Client: The target is 8-oxo-dGTP diphosphatase from Alicyclobacillus macrosporangiidus: MAYALILDEKAQSVLMVQNADNASWTLPGGAVELGETLDRAVVREVYEETGLRIHVGRLVSVHERLWESRQEHVLFFTFTAEILGGEPRIMCPEEISAVEWVSISLANEYLSYHPGGVEALLHAGCPYVDESNME

My starting nanobody, numbered sequentially, is: QVQLQESGGGLVQPGGSLRLSCAASGSDFGKLYFGWYRQPPGKQREWVATISTKSNTLYADSVKGRFAISRDNAKNTVYLQMNDLKPEDTAVYYCNAQLGEDSSWGQGTQVTVSS

Here is the predicted structure of the unmutated complex.
């Protein structure tokens, strides 16, 4: 799973999406497809869900969940991203029931698995290298 | 499991007000996120408002400034105060409770705004 952390110009709100099936609020993003790099998956998923074109920045978080009831093991990669163009809207209503700018306070509740919240993520990072595009 | 029962729907004239209630039972109310949704005639269900465990709120643009979601943890009840109602607000209104990725839905209450 690859996600985008996108803030508004004033850095007071985070772009989040509501999943239609369970009403959960998450960062925009989704599954990485076969043959796809993490950063390309983020760009594709953000466009498919919100209609936004983005530039992918730093990798700021990796988190992991085991769902024993589903027999699933999922890794989540979160990148900072900046809007290049478009306006956020619902592009796939079967999967996404809302696209909204969410206050940092409320975003931190939905992202509680990040103990320092959005602010800590903005100051985090490690190198991300796509060897496929190296010259 | 959480059980939800909506009430307070009805027929109202444009510009009028209604207050919807959602009574919750069967789980720890204070750990739940709540939302209101609506399904207009012949349309898909759409999100209206959310309230967190800390009473942080979020609203769809179409209802901002007119609707207010609130919660009363002592009564295990969530409310939707709907003011300045318009014909496009006509829908079945559903309460939703969420714990993590698990959610529960009420049966809905009809709101009709007729000129």
């Amino acid at each position: 799973m690859a996600y985008a952390l996108i803030l508004d110009e004033k850095a007071q709100s985070v772009l989040m999406v509501q999943n239609a099936d369970n009403a959960s609020w998450t960062l925009p993003g989704g599954a990485v497809e076969l043959g796809e790099t993490l950063d390309r998956a983020v760009v594709r998923e953000v466009y498919e869900e919100t209609g936004l074109r983005i530039h992918v920045g730093r990798l700021v978080s990796v988190h992991e969940r085991l769902w024993e009831s589903r027999q699933e093991h999922v890794l989540f990669f979160t990148f900072t991203a900046e809007i290049l163009g478009g306006e956020p809207r619902i592009m796939c209503p079967e999967e996404i029931s809302a696209v909204e700018w969410v206050s940092i306070s409320l975003a931190n509740e939905y992202l509680s698995y990040h103990p320092g919240g959005v602010e800590a993520l903005l100051h985090a990072g490690c190198p991300y290298v796509d060897e496929s595009n190296m010259e | 499991q959480v059980q939800l029962q909506e009430s307070g729907g009805g027929l109202v004239q444009p510009g009028g007000s209604l207050r919807l209630s959602c009574a919750a039972s069967g789980s720890d109310f204070g750990k739940l996120y709540f939302g209101w949704y609506r399904q207009p005639p012949g349309k898909q269900r759409e999100w209206v408002a959310t309230i967190s465990t800390k009473s942080n709120t979020l609203y769809a643009d179409s209802v901002k400034g007119r609707f207010a979601i609130s919660r009363d943890n002592a009564k295990n009840t969530v409310y939707l105060q709907m003011n300045d109602l318009k014909p496009e607000d006509t829908a079945v209104y559903y309460c939703n409770a969420q714990l993590g990725e698990d959610s529960s839905w009420g049966q809905g209450t009809q709101v009709t705004v007729s000129s």

Consultant: All the structures and binding outcomes here are computed predictions, not measurements.

Client: The binder's Asn56 hydrogen-bonds to target Ser105 and Glu109 and rests against Leu106. Is Asn56His a help, a hindrance, or neither?

Consultant: A predicted hindrance. Histidine keeps the bond to target Glu109 but only presses against Ser105 and Leu106, so its ring may fit this spot less well.

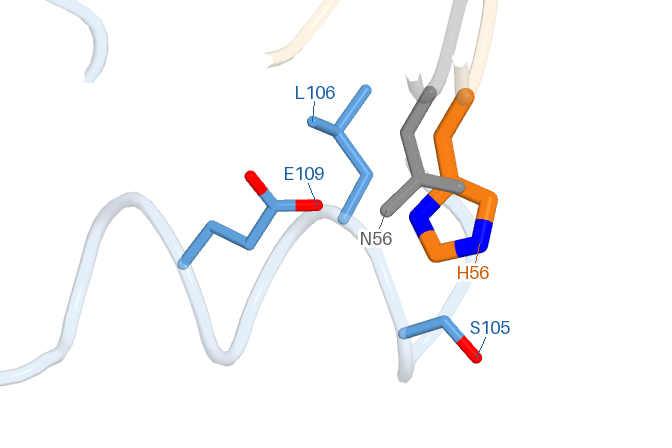
Asn56His beside target Ser105, Leu106 and Glu109, with the old side chain gray, the new one orange and target residues blue. Each close-up shows one of several predicted models, with close polar atoms joined by dashes; the description keeps to bonds found in a majority of the models.

Client: The binder's Gln98 lies against target Ser24. Does binding get worse or better with Gln98Val?

Consultant: Most likely neither, as modelled. Valine only grazes target Asn22 and Ala23. Binder Ser103 gains contact with that Asn22 while binder Leu58 leaves target Leu106, so the changes may cancel.

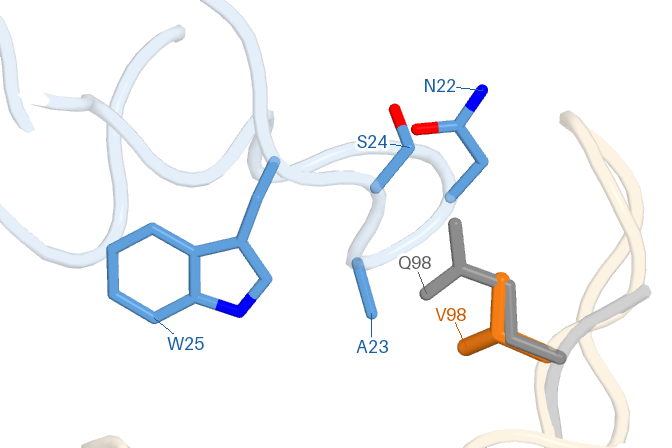
Gln98Val with target Asn22, Ala23, Ser24 and Trp25.

Client: Binder Tyr33 hydrogen-bonds to target Glu109 and leans on Tyr110. I need something at least as good as the start. Does Tyr33Phe clear that bar?

Consultant: Yes, and it is predicted to surpass it by far, becoming the current lead. Phenylalanine sits against both target residues, and binder Thr53 now bonds to Glu109, though binder Glu101 loses its salt bridge to target Arg65. Removing the hydroxyl may let the glutamate settle against the binder's CDR2 loop.

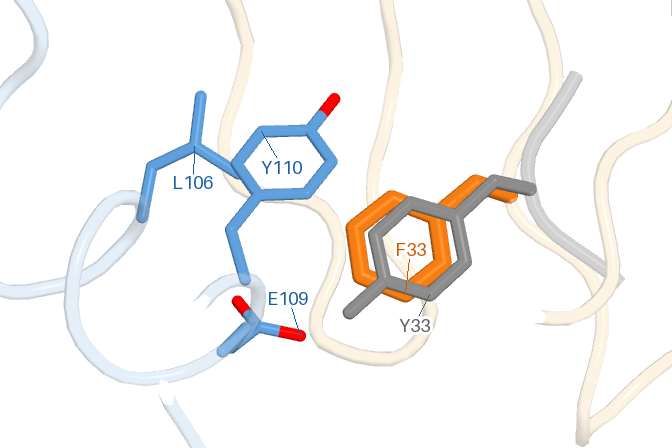
Tyr33Phe with target Leu106, Glu109 and Tyr110.

Client: Binder Thr57 just brushes target Leu106. What is your verdict on adding Thr57Pro?

Consultant: A hindrance, by prediction. Proline brushes the same residue, but binder Thr53 loses its bond to target Glu109, and binder Leu58 its contact with target Glu100. Proline's rigid backbone may displace its neighbours.

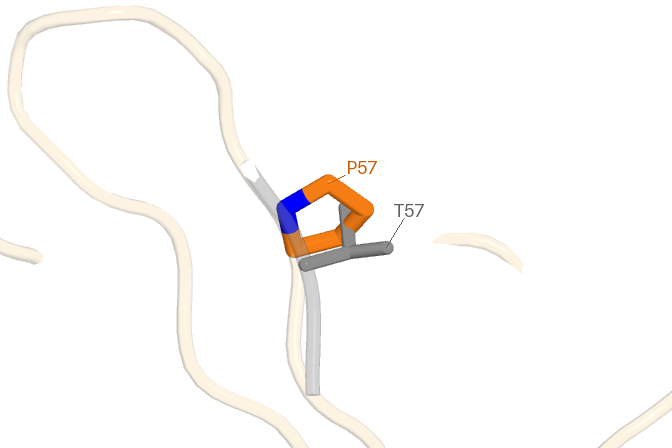
Thr57Pro, with no target residue near enough to draw.

Client: In the current lead, Gln98 bonds to the backbone of target Asn22 and touches Ala23. Is Gln98Asn worse or better?

Consultant: Neither is expected. The shorter amide skims target Asn22, Ala23 and Ser24. Binder Tyr37 and Ser103 pick up contacts with that stretch, perhaps compensating.

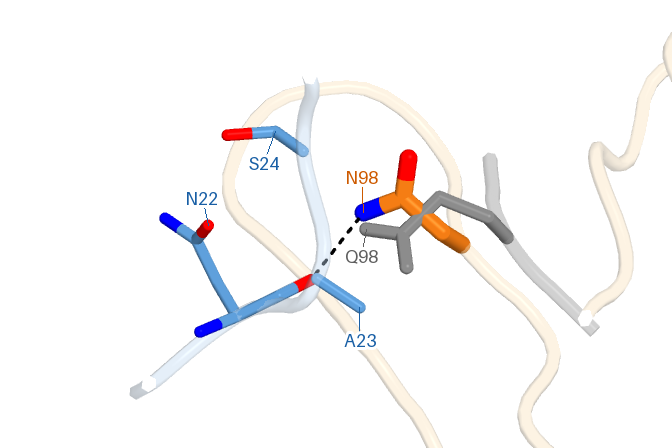
Gln98Asn with target Asn22, Ala23 and Ser24.

Client: Binder Asn56 now touches target Ser105 and Leu106 and bonds to Glu109. Does Asn56Asp at least match the current lead?

Consultant: No, its predicted binding falls short. Aspartate bonds to target Ser105 and still meets Leu106, but its short side chain puts a negative charge near Glu109 in place of a hydrogen bond, a plausible cost.

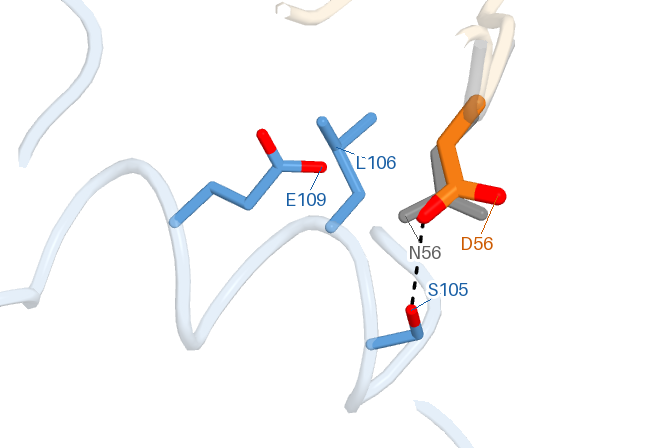
Asn56Asp with target Ser105, Leu106 and Glu109.

Client: Binder Thr53 hydrogen-bonds to target Glu109. Does Thr53Pro help or hinder?

Consultant: It helps in the prediction, making Tyr33Phe/Thr53Pro the current lead. Proline hardly reaches target Glu109, but the backbone of binder Lys54 now bonds to it. Proline may hold the loop in a shape that offers this backbone donor.

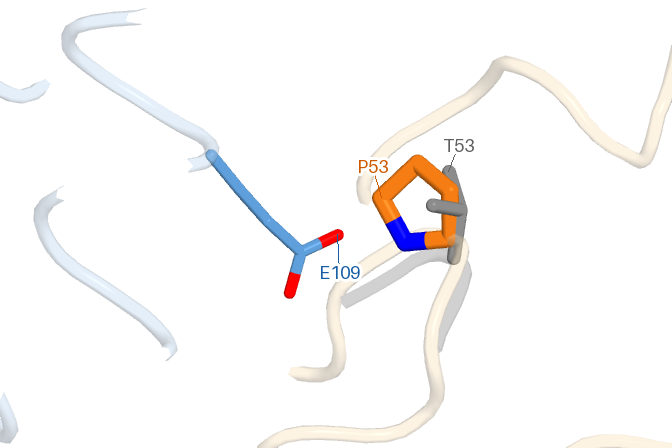
Thr53Pro with target Glu109.

Client: Binder Ser52 also bonds to target Glu109. Is binding worse or better with Ser52Val?

Consultant: Far worse, the prediction says. No reliable binding arrangement emerges, so there are no contacts to describe. Valine has no hydroxyl to offer the carboxylate, and its branching may crowd the site.

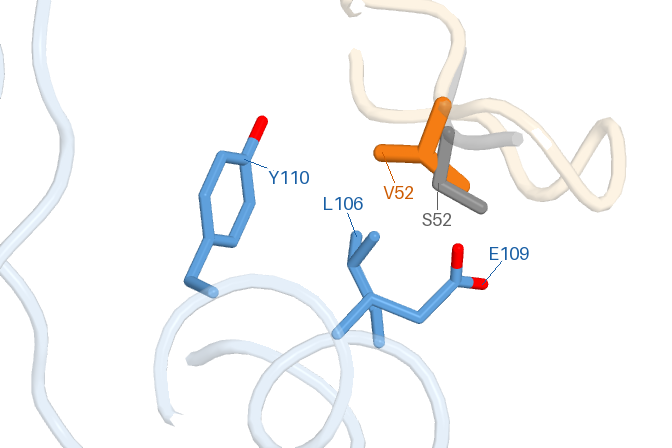
Ser52Val with target Leu106, Glu109 and Tyr110.

Client: Binder Lys54 lies against target Glu109, besides making that backbone bond. Is Lys54Gly at least as good as the current lead?

Consultant: Yes, a predicted match, though it isn't carried forward. Glycine retains just the backbone bond, suggesting that the lysine side chain adds little.

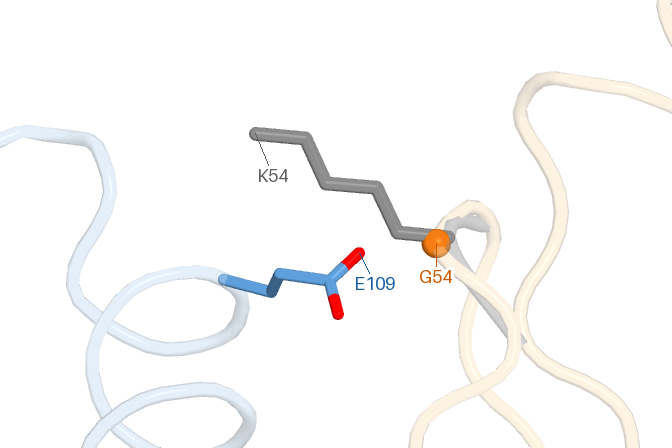
Lys54Gly with target Glu109.

Client: Binder Leu58 nestles among target Trp25, Glu100, Val102 and Leu106. Your verdict on Leu58Ile?

Consultant: Neither help nor hindrance, as computed. Isoleucine loses target Trp25 but keeps the other three. A similarly sized hydrophobic side chain seems to cover this largely nonpolar patch adequately.

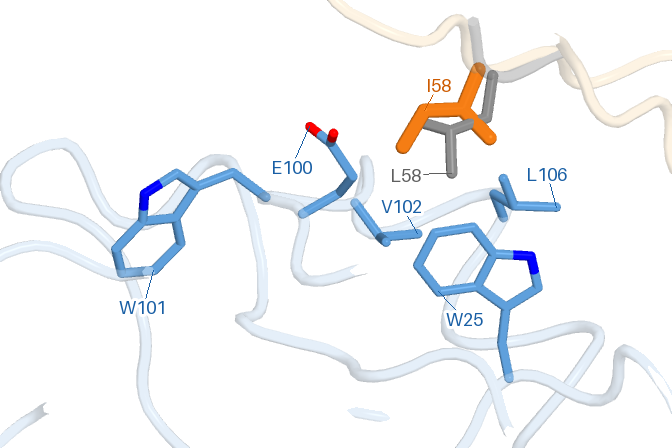
Leu58Ile with target Trp25, Glu100, Trp101, Val102 and Leu106.

Client: Binder Asn56 still meets target Ser105, Leu106 and Glu109. Does the Asn56Thr mutant bind worse or better?

Consultant: Worse, according to the model. Threonine keeps the bond to target Glu109 and the Leu106 contact but loses Ser105, while binder Leu58 leaves target Val102. Shape apparently matters alongside hydrogen bonding.

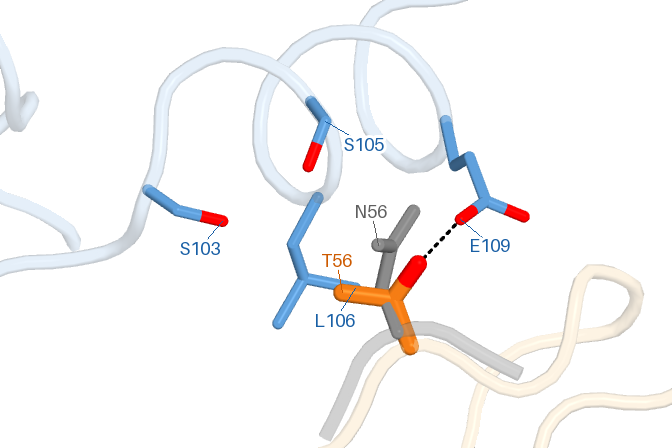
Asn56Thr with target Ser103, Ser105, Leu106 and Glu109.

Client: Binder Gln98 still bonds to target Asn22's backbone and touches Ala23. With Thr53Pro present, does Gln98Asn measure up to the current lead?

Consultant: Yes, it surpasses it in predicted binding and is kept. Asparagine only skims target Asn22, Ala23, Ser24 and Tyr110. However, binder Thr50 now bonds to target Trp25 and touches Tyr110, and binder Tyr37 reaches target Ala23. The shorter side chain may let this face settle closer. The same substitution is neutral without Thr53Pro, so background matters.

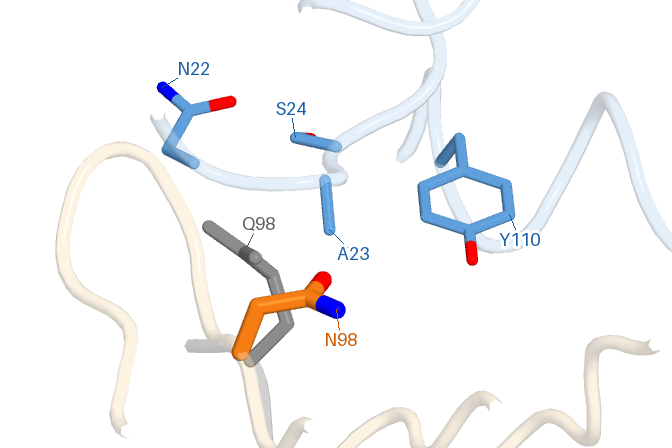
Gln98Asn with target Asn22, Ala23, Ser24 and Tyr110.

Client: Binder Asn56 retains its bond to target Glu109 and its contacts with Ser105 and Leu106. Is Asn56Glu a help or a hindrance?

Consultant: Neither, really, in the prediction. Glutamate gives up target Glu109 but bonds to Ser105 and touches Leu106. Being longer than aspartate, it may keep its charge clear of Glu109, although the background also differs.

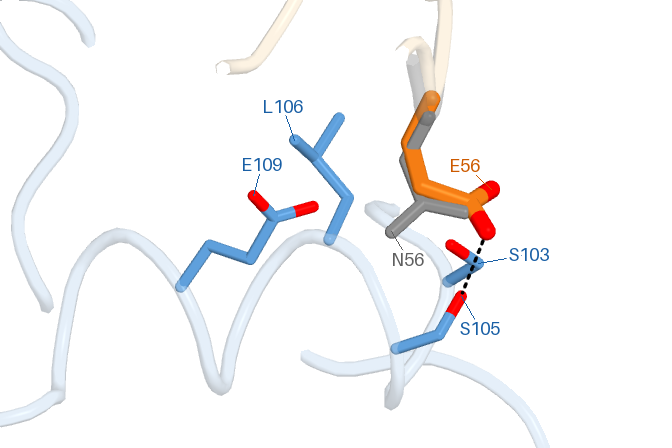
Asn56Glu with target Ser103, Ser105, Leu106 and Glu109.

Client: Binder Phe33 rests on target Glu109 and Tyr110. Worse or better with Phe33Leu?

Consultant: Much worse, as modelled. Leucine touches only target Tyr110, and binder Thr50 loses its hold on target Trp25 and Tyr110. The broad aromatic ring probably fills space that leucine cannot.

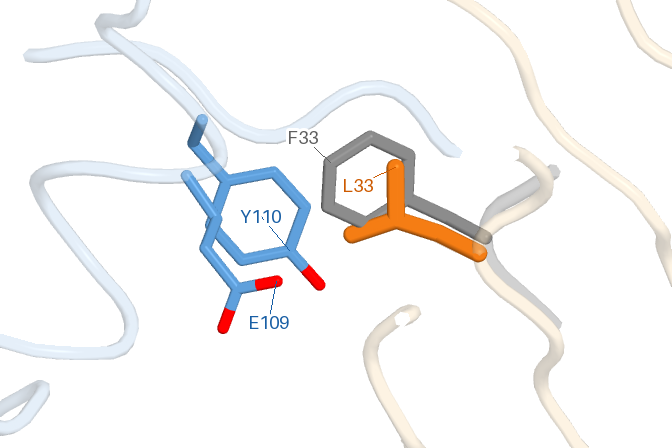
Phe33Leu with target Glu109 and Tyr110.

Client: Binder Leu58 now contacts target Trp25, Glu100 and Leu106. Does Leu58Glu clear the bar set by the current lead?

Consultant: No, it is predicted to fall far short. Glutamate makes only glancing contact with target Trp101, Val102, Ser103 and Leu106. A carboxylate probably suits neither the nonpolar patch nor target Glu100 beside it.

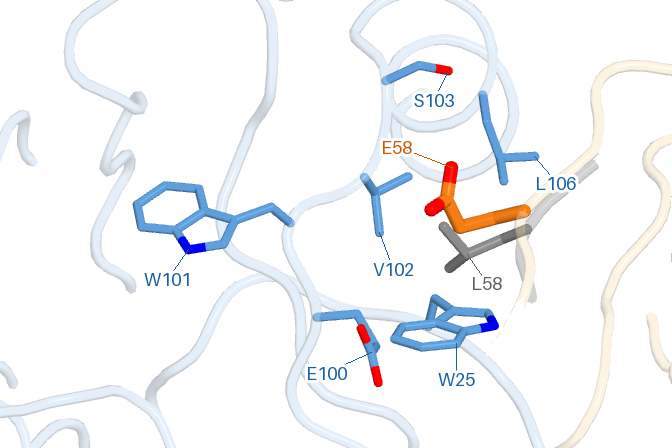
Leu58Glu with target Trp25, Glu100, Trp101, Val102, Ser103 and Leu106.

Client: Which mutant comes out best overall?

Consultant: Tyr33Phe/Thr53Pro/Gln98Asn, which has a confidently modelled interface and is predicted to bind far better than the start: QVQLQESGGGLVQPGGSLRLSCAASGSDFGKLFFGWYRQPPGKQREWVATISPKSNTLYADSVKGRFAISRDNAKNTVYLQMNDLKPEDTAVYYCNANLGEDSSWGQGTQVTVSS

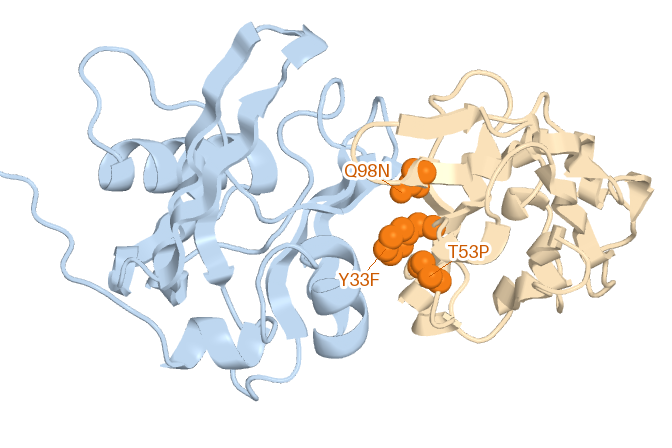
The final complex, with the target pale blue, the binder pale orange and the Tyr33Phe/Thr53Pro/Gln98Asn side chains as orange spheres.

Client: So what does this target want from a binder?

Consultant: The predictions favor surrounding target Glu109 with hydrogen-bond donors: binder Ser52, Asn56 and the backbone at 54, with proline at 53. They favor phenylalanine at binder position 33 against target Glu109 and Tyr110, and leucine or isoleucine at 58 on the patch around target Leu106. With that proline present, asparagine is preferred to glutamine at binder position 98. The binder's framework residues Tyr37 and Trp47 meet target Gln18 in both the starting and final designs, but no substitution tests them.

On the binder, the predictions argue against valine at 52, leucine at 33 and glutamate at 58 above all. Less severely, they disfavor proline at 57 and histidine, aspartate or threonine at 56, where glutamate is tolerated.